The target is a bacterial phasin domain-containing protein.

Target sequence: MNIEQHMAAATRIERSLQKCTVQDWEMKIEGAMLAGTHWLNATLHRMGVTQPAADVFHSYLLTVNEYRRLCVAADETVRALSEIEDLRPPFVRGNWQGAQAAADRALALLSAIRVKVTQAG

Starting binder: HRFRGLRVLSRDEIRRSFRRLRRLLRRFLPPPRLRPFDPIFGQFEFLLNTDDDDEDLSFVFFRFIRIIFNQTGFDPNHPEIKELYHAVFQ

Predicted structure:
Amino acid sequence: MNIEQHMAAATRIERSLQKCTVQDWEMKIEGAMLAGTHWLNATLHRMGVTQPAADVFHSYLLTVNEYRRLCVAADETVRALSEIEDLRPPFVRGNWQGAQAAADRALALLSAIRVKVTQAG
Amino acid sequence: HRFRGLRVLSRDEIRRSFRRLRRLLRRFLPPPRLRPFDPIFGQFEFLLNTDDDDEDLSFVFFRFIRIIFNQTGFDPNHPEIKELYHAVFQ
Repeated sequence: MNIEQHMAAATRIERSLQKCTVQDWEMKIEGAMLAGTHWLNATLHRMGVTQPAADVFHSYLLTVNEYRRLCVAADETVRALSEIEDLRPPFVRGNWQGAQAAADRALALLSAIRVKVTQAG
Repeated sequence: HRFRGLRVLSRDEIRRSFRRLRRLLRRFLPPPRLRPFDPIFGQFEFLLNTDDDDEDLSFVFFRFIRIIFNQTGFDPNHPEIKELYHAVFQ
């Protein structure tokens, strides 16, 4: 998927997330992960770190060396996306207390990713 | 130091958590579903004995835990699973 396709997909997901309510914590966390992944791929392609044929889907599926290489290029974005991914087991699949705060954190991390990626620096 | 809340685990903490994880997988997964993890367990045990950098080992261990938690369908509400998750992710 090319840069423009990733950015368009991330933007569409963020528009849908604006319609979520306090009861939609699962969708907020899942949507933040999906949109954040698109933002990450857009910036990695722009920087020439990855090609459109080789999208990153989940940071936890990368090898140690691949993850470190992406952190050199886009440290804040990779770290923020990894934090969003860590919210899924307890709050999307589980019923741990604090799911609304976790969803708010996921959206805040997504906003930081978008700002970093769209400001070009 | 890679993530907020992510800490560097000592080698002993990693070994204890890895043994606990293997025991939990054996309890929750029948042998055919457990078999695909055997190469991953062997690779991780090799790294535990050969990698000198505790930060590197912690990072590899956290990746391994994330893979399992996202792919095995563990019940995140089970007390032993919660305890393991808190031990590695705070």

The structures and binding effects described here may be plausible, but all are computed and none is measured.

Consider V60N+Y85W, in the binder's third and fourth helices. The starting binder has no reliable placement on the target, so neither old residue has contacts to report. Relative to the start, predicted affinity is raised, and this design becomes the parent sequence. Binder Trp85 lies against target Asp86, Pro89, Pro90 and Trp96, while Asn60 finds no consistent partner. A broad indole suits a patch of proline and tryptophan rings, making Y85W the likelier contributor, though the edits are not separated.

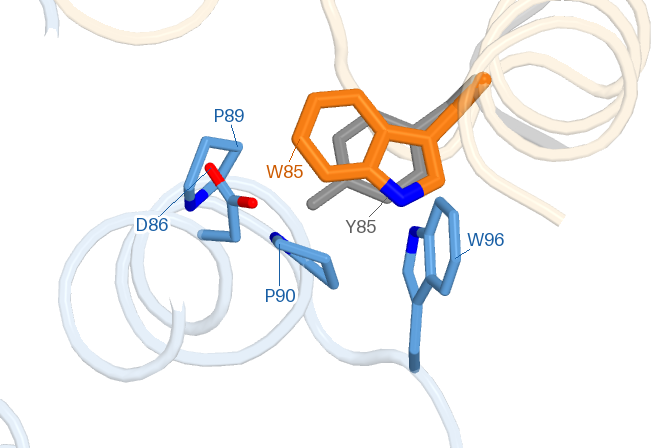
Y85W, with the old side chain in gray, the new one in orange, and target Asp86, Pro89, Pro90 and Trp96 in blue. The close-ups each come from a single predicted structure, whose polar contacts are dashed; only those that persist from model to model count as bonds in the text.

Next is F59H+R66K, both in helix 3. Binder Phe59 rests on target Thr63, Val64 and Tyr67, while binder Arg66 touches target Tyr60 and forms a salt bridge with Asp86. Relative to the parent sequence, modelled binding deteriorates. Lys66 keeps the bridge and adds a hydrogen bond to target Ser82, but His59 lets go of Thr63. Binder Phe3 also loses target Tyr67, and binder Arg63 loses its bond to the backbone of target Leu61. The smaller side chains may seat the helix differently.

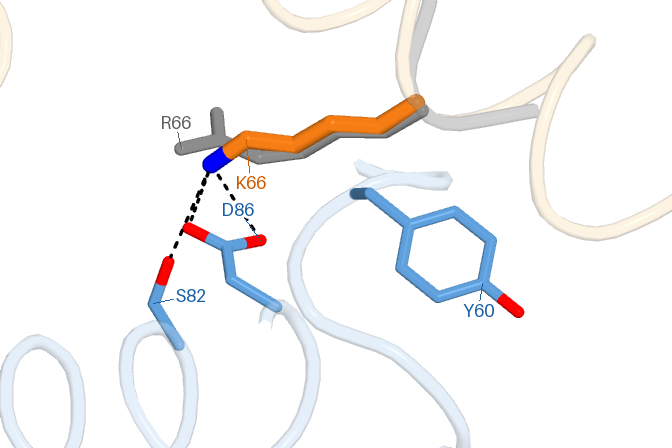
R66K beside target Tyr60, Ser82 and Asp86.

N70P replaces a helix 3 asparagine that leans on target Tyr60 and hydrogen-bonds to Arg88. This variant is predicted to lose a great deal of affinity, and it has no dependable bound arrangement. Proline cannot make that side-chain bond and also lacks the backbone NH that a helix uses, so both the contact and the local fold may suffer.

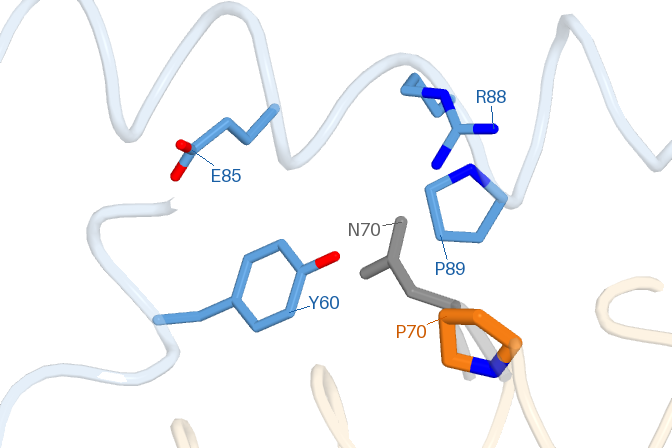
N70P overlaid on the parent's pose, with target Tyr60, Glu85, Arg88 and Pro89.

G5R+N77E changes two binder loop residues. Gly5 only grazes target Arg79, whereas Asn77 touches target Gly94 and hydrogen-bonds to the backbone and side chain of Asn95. The pair reduces computed affinity. Arg5 stays as marginal as the glycine, and Glu77 touches Asn95 but bonds to the backbone of target Trp96. Elsewhere, binder Glu55 gains a salt bridge to target Arg68, and binder Phe3 loses target Tyr67. Unlike an amide, a carboxylate cannot donate hydrogen bonds, which may be part of the cost.

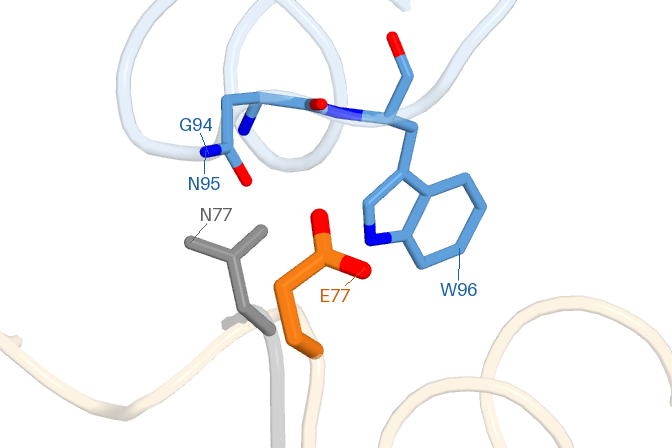
N77E with target Gly94, Asn95 and Trp96.

F69M+G73Q alters binder Phe69 in helix 3, which contacts target Pro89 and bonds through its backbone to Arg93, and loop residue Gly73, which skims that same arginine. Adding these edits should make binding about the same, and the parent sequence stays. Both new residues reproduce the old contacts. Methionine is presumably an adequate nonpolar partner for the proline, and a backbone bond needs no particular side chain.

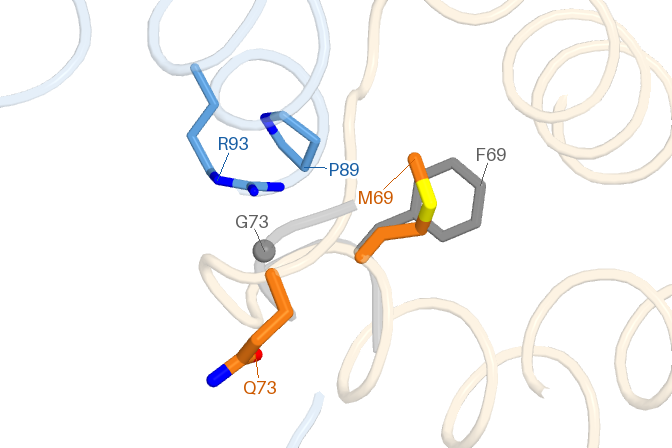
F69M+G73Q near target Pro89 and Arg93.

Consider R66A+N77H, which replaces the binder arginine that meets target Tyr60 and Asp86 and the loop asparagine that meets target Gly94 and Asn95. Predicted affinity is sharply lowered, and no convincing complex emerges. Alanine offers neither the charge for a salt bridge nor the length to lie along a tyrosine, although His77 could share the blame.

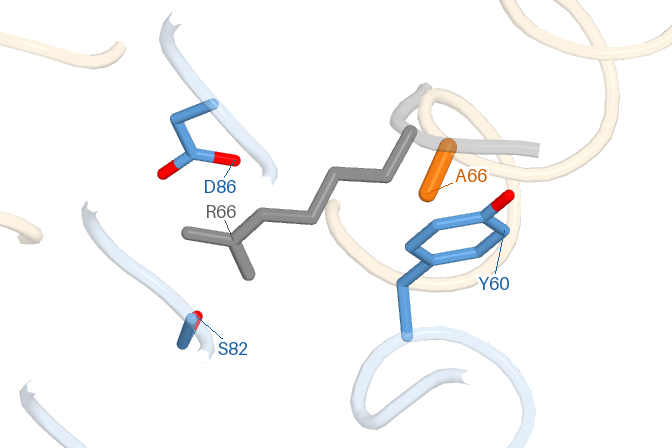
R66A overlaid on the parent's pose, with target Tyr60, Ser82 and Asp86.

In F3K+K82N, the binder gives up a loop phenylalanine lying against target Val64, Tyr67 and Arg68, and a helix 4 lysine lying against target Trp96. Modelled binding deteriorates severely, leaving the binder's position uncertain. Lys3 would put a positive charge near Arg68 in place of a nonpolar ring, and Asn82 has less hydrocarbon to offer the tryptophan. Either could account for the loss.

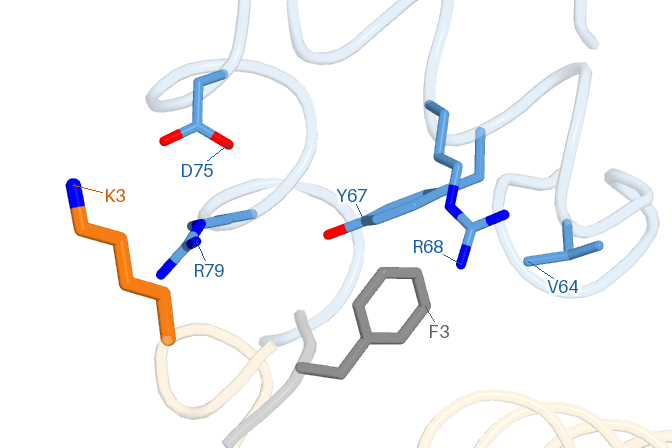
F3K overlaid on the parent's pose, with target Val64, Tyr67, Arg68, Asp75 and Arg79.

R4F changes the neighboring binder loop residue, an arginine that only brushes target Tyr67 and Arg79. The variant gains predicted affinity and becomes the parent sequence. Phe4 settles against target Tyr67, Arg68 and Cys71, while binder Phe3 gives up its own contact with Tyr67. The ring probably buries surface that the arginine left open, and removing a positive charge near the target's arginines may help too.

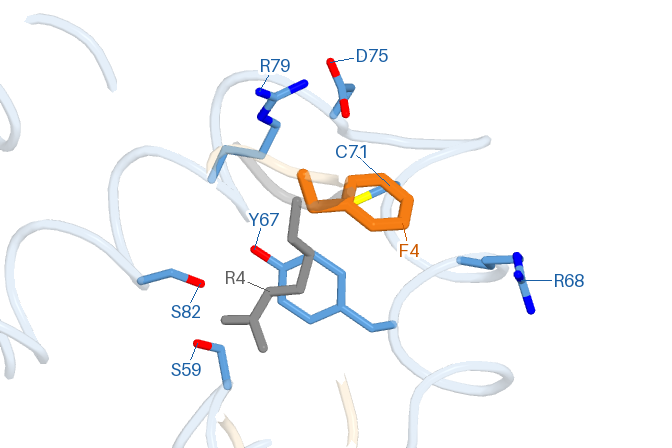
R4F among target residues including Tyr67, Arg68, Cys71 and Arg79.

D56I+N77W replaces binder Asp56 in helix 3, which touches target Val64 and pairs with Arg68, and binder Asn77, which sits on target Gly94 and bonds to the Asn95 backbone. These edits should make binding much weaker. The model no longer places the binder with confidence. Isoleucine cannot keep the salt bridge, and tryptophan may be too bulky beside the target's loop, but their shares are unknown.

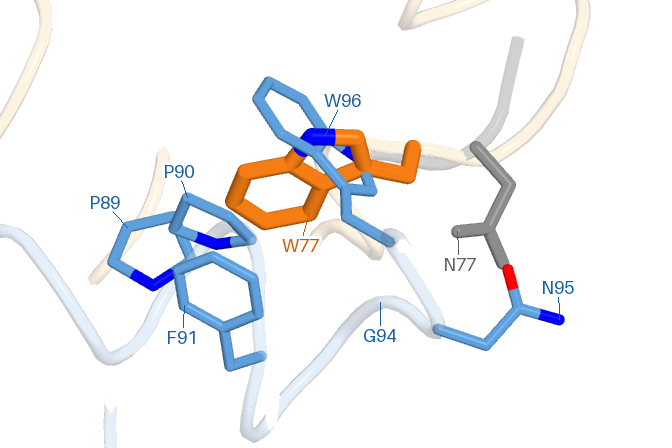
N77W overlaid on the parent's pose, with target residues including Gly94, Asn95 and Trp96.

F69Y+W85H edits two binder rings that meet target Pro89, with Trp85 also covering target Asp86, Pro90 and Trp96. The combination reduces computed affinity. Tyr69 behaves like the phenylalanine, but His85 retains only Trp96. Smaller shifts occur elsewhere, including a backbone bond to target Arg93 passing from binder Gln71 to Thr72. The simplest reading is that histidine is too small to span the proline patch.

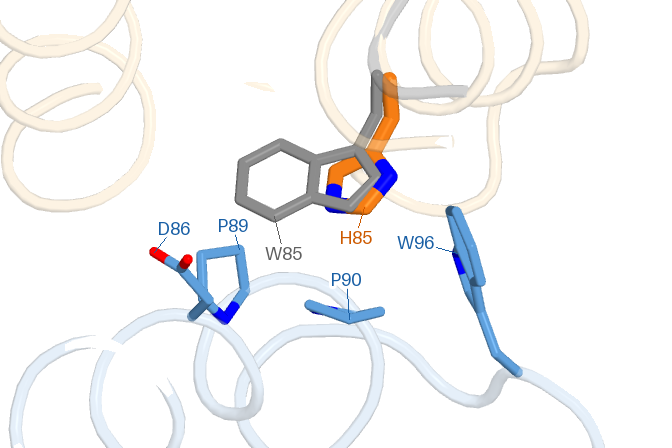
W85H with target Asp86, Pro89, Pro90 and Trp96.

Consider F4Y+D56W. Binder Phe4 contacts target Tyr67, Arg68 and Cys71, and binder Asp56 touches Val64 while bridging to that same Arg68. Predicted affinity is greatly lowered, with no trustworthy bound structure. Trading a small acid for a large neutral ring seems the more disruptive change, so this design says little about whether the extra hydroxyl at position 4 is tolerated.

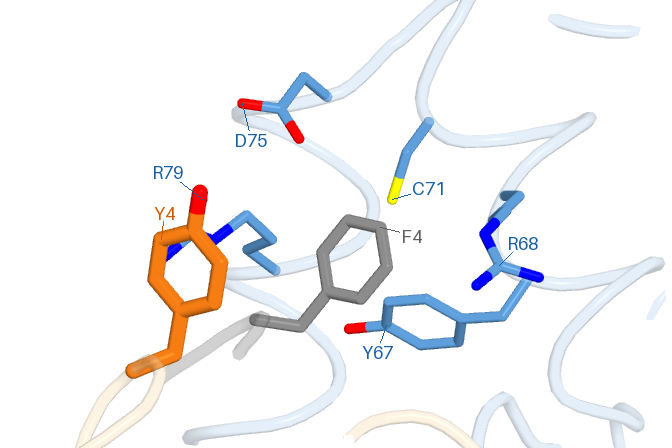
F4Y overlaid on the parent's pose, with target Tyr67, Arg68, Cys71, Asp75 and Arg79.

R63G removes a helix 3 arginine that hydrogen-bonds to the backbone of target Leu61 and Leu62 and rests against Leu62. Modelled binding deteriorates drastically, and the binder has no well-defined position. As a lone edit, this shows that the position matters to the prediction. Glycine has no side chain to reach the target's backbone, and its flexibility may also loosen the helix.

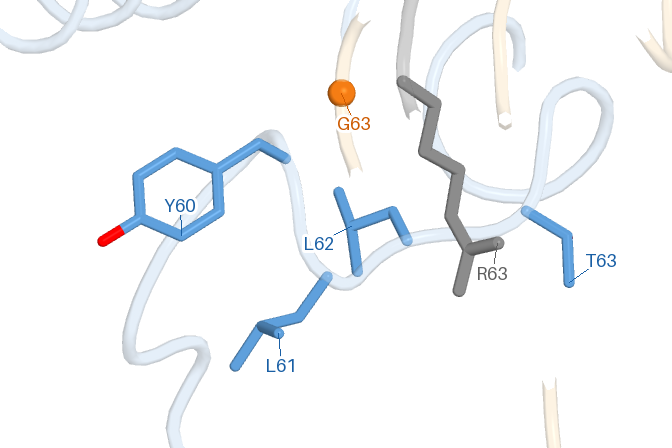
R63G beside target Tyr60, Leu61, Leu62 and Thr63.

F89Y adds a hydroxyl to a helix 4 ring that is only just in contact with target Asp86. The variant is predicted to lose affinity. Tyr89 meets Asp86 more fully, and the backbone bond to target Arg93 moves from binder Gln71 to Thr72. These contacts do not explain the loss.

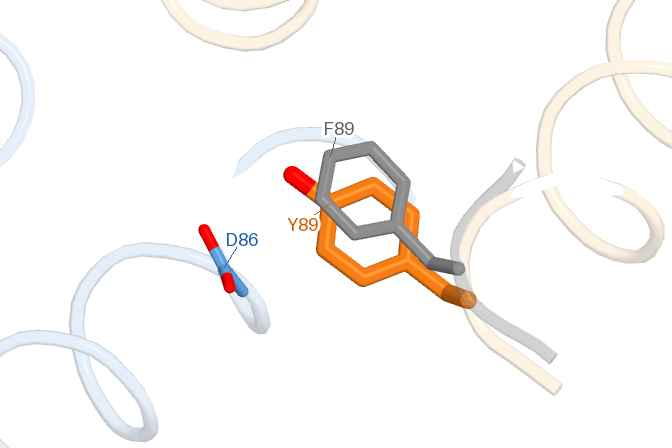
F89Y next to target Asp86.

N70L puts a nonpolar side chain of similar size in place of the binder asparagine that touches target Tyr60 and bonds to Arg88. The substitution strongly reduces computed affinity. Leu70 fits against target Tyr60, Arg88 and Pro89, but the hydrogen bond is gone, as is the backbone bond from binder Gln71 to target Arg93. This site seems to need a polar partner for Arg88, and wider nonpolar contact does not compensate.

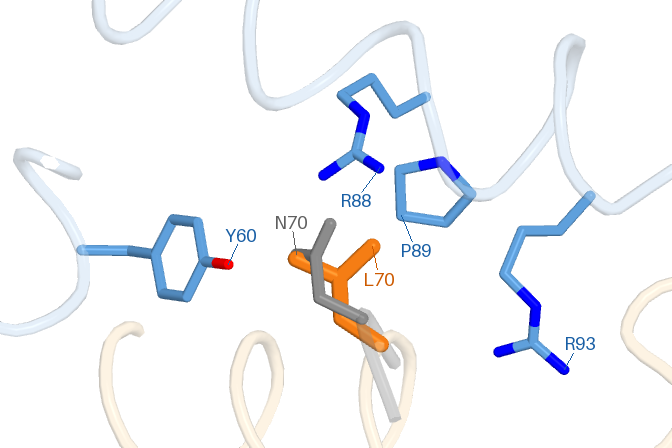
N70L with target Tyr60, Arg88, Pro89 and Arg93.

F74L+H86E changes binder loop residue Phe74, whose backbone bonds to target Arg93, and His86 in helix 4, which lies against target Trp96. Adding them should make binding tighter, and both join the parent sequence. Glu86 keeps the Trp96 contact, Leu74 hardly reaches Arg93, and binder Gln71 loses its bond to that arginine. Nothing in the contacts accounts for the gain, and neither edit can be credited alone.

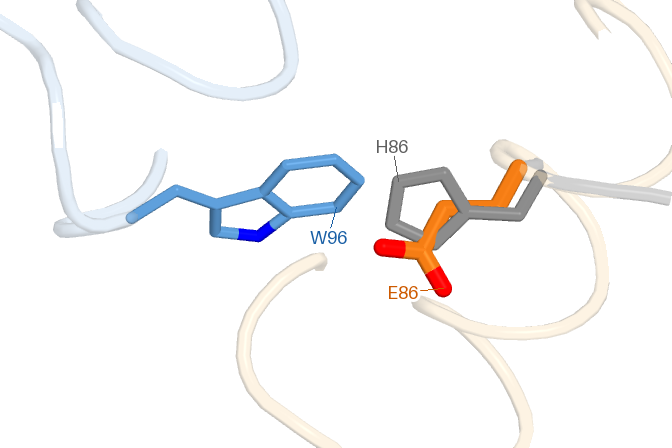
H86E next to target Trp96.

Consider R66E+N70T. Both old binder residues touch target Tyr60, with Arg66 bridging to target Asp86 and Asn70 bonding to target Arg88. Expected affinity falls steeply, and the complex cannot be modelled reliably. Glu66 would face Asp86 with a like charge, and the shorter, branched Thr70 may fail to reach Arg88.

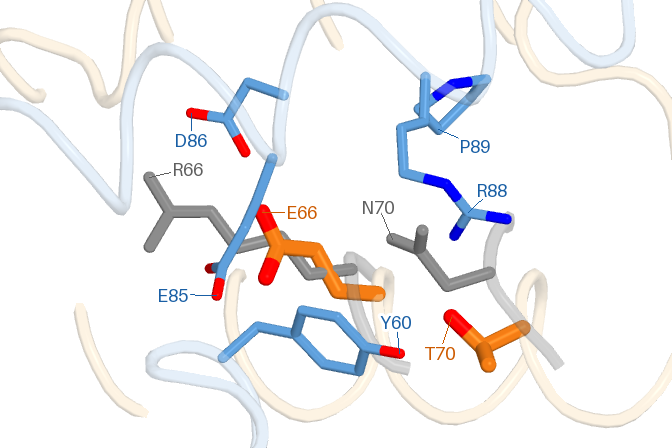
R66E+N70T overlaid on the parent's pose, with target Tyr60, Glu85, Asp86, Arg88 and Pro89.

T72D+W85Y edits a binder loop threonine whose backbone bonds to target Arg93, and restores the original tyrosine where Trp85 covers target Asp86, Pro89, Pro90 and Trp96. Predicted binding deteriorates. Yet Asp72 forms a salt bridge with Arg93, binder Gln71 and Leu74 gain backbone bonds to it, and Tyr85 keeps the ring contacts while bonding to the Asp86 backbone. Polar contacts must compete with water, so these may be worth less than the surface the indole buries.

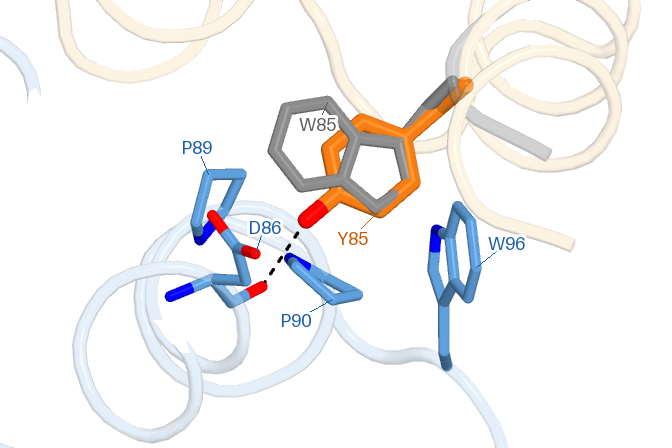
W85Y with target Asp86, Pro89, Pro90 and Trp96.

D56S+R63K shortens two helix 3 side chains. Binder Asp56 meets target Val64 and Arg68, and binder Arg63 bonds to the backbone of target Leu61 and Leu62 while touching Leu62 and Thr63. The variant loses modelled affinity. Lys63 preserves the backbone bonds, whereas Ser56 has no salt bridge and scarcely reaches its old partners. That points to the missing acid, without clearing the lysine.

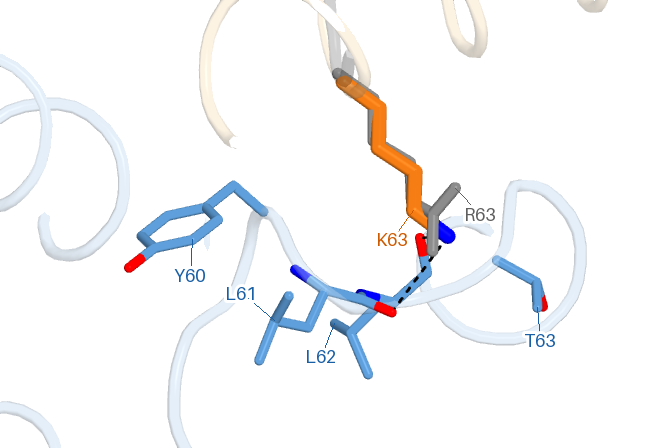
R63K beside target Tyr60, Leu61, Leu62 and Thr63.

N70H+K82R replaces the binder asparagine at target Tyr60 and Arg88 and the binder lysine on target Trp96. The pair enhances predicted affinity and is carried forward. His70 keeps the hydrogen bond to Arg88, nestles among target Tyr60, Glu85, Arg88 and Pro89, and bonds to the Glu85 backbone, while its own backbone bonds to Arg88 and Arg93. Arg82 stays on Trp96, and binder Phe59 and Asn60 pick up target Thr63 and Val64, respectively. Histidine plausibly combines the wider contact of leucine with the polarity of asparagine, though Arg82 may contribute.

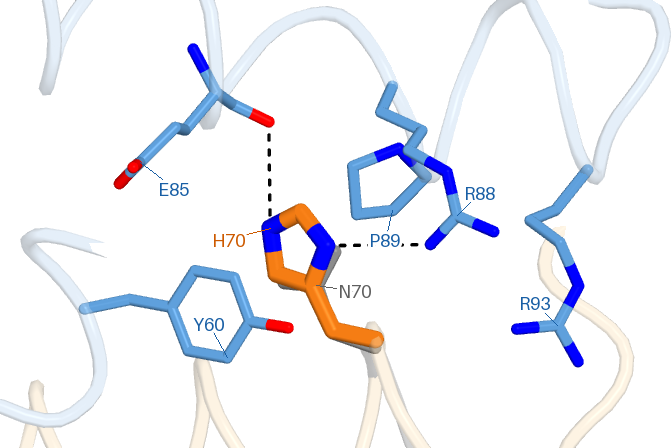
N70H with target Tyr60, Glu85, Arg88, Pro89 and Arg93.

That design is the best overall, carrying R4F+V60N+N70H+F74L+K82R+Y85W+H86E. It has a confidently modelled interface and is predicted to bind far better than the start.

Final binder: HRFFGLRVLSRDEIRRSFRRLRRLLRRFLPPPRLRPFDPIFGQFEFLLNTDDDDEDLSFNFFRFIRIIFHQTGLDPNHPEIRELWEAVFQ

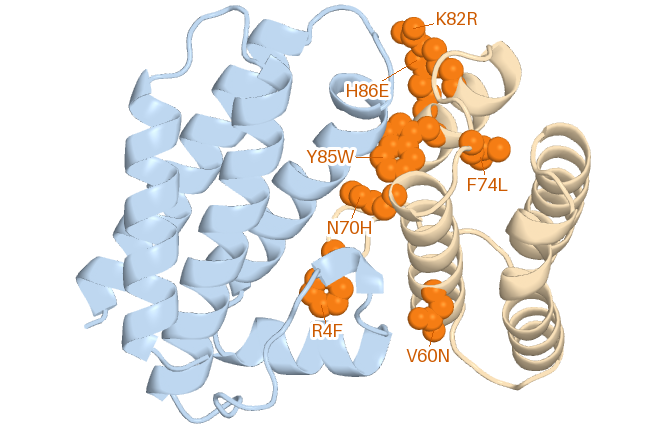
The final complex, with the target in pale blue, the binder in pale orange and the side chains that differ from the start as orange spheres.

For this target, the predictions favor a binder that covers two patches with rings and makes well-matched polar contacts between them. At one patch, binder Phe3, Phe4 and Phe59 cover the surface around target Val64, Tyr67 and Cys71, with the clearest evidence for Phe4. At the other, binder Trp85 spans target Pro89, Pro90 and Trp96, while binder Arg82 and Glu86 also lie against Trp96.

Along binder helix 3, they favor an acid at 56 for target Arg68, arginine at 63 for the backbone of target Leu61 and Leu62, and arginine at 66 for target Asp86. Position 70 does best with a side chain that hydrogen-bonds to target Arg88, histidine in the best design. In the following loop, asparagine at 77 suits target Gly94 and Asn95. The preferences at 56, 66, 77 and 85 rest on paired edits and are less certain, while 69 and 73 appear to allow some variation.

The predictions argue against glycine at binder position 63, proline or leucine at 70 and tyrosine at 89. More tentatively, they disfavor removing the charges at 56 and 66, putting lysine at 3 or shrinking the ring at 85, even when the design picks up a new salt bridge or hydrogen bond elsewhere.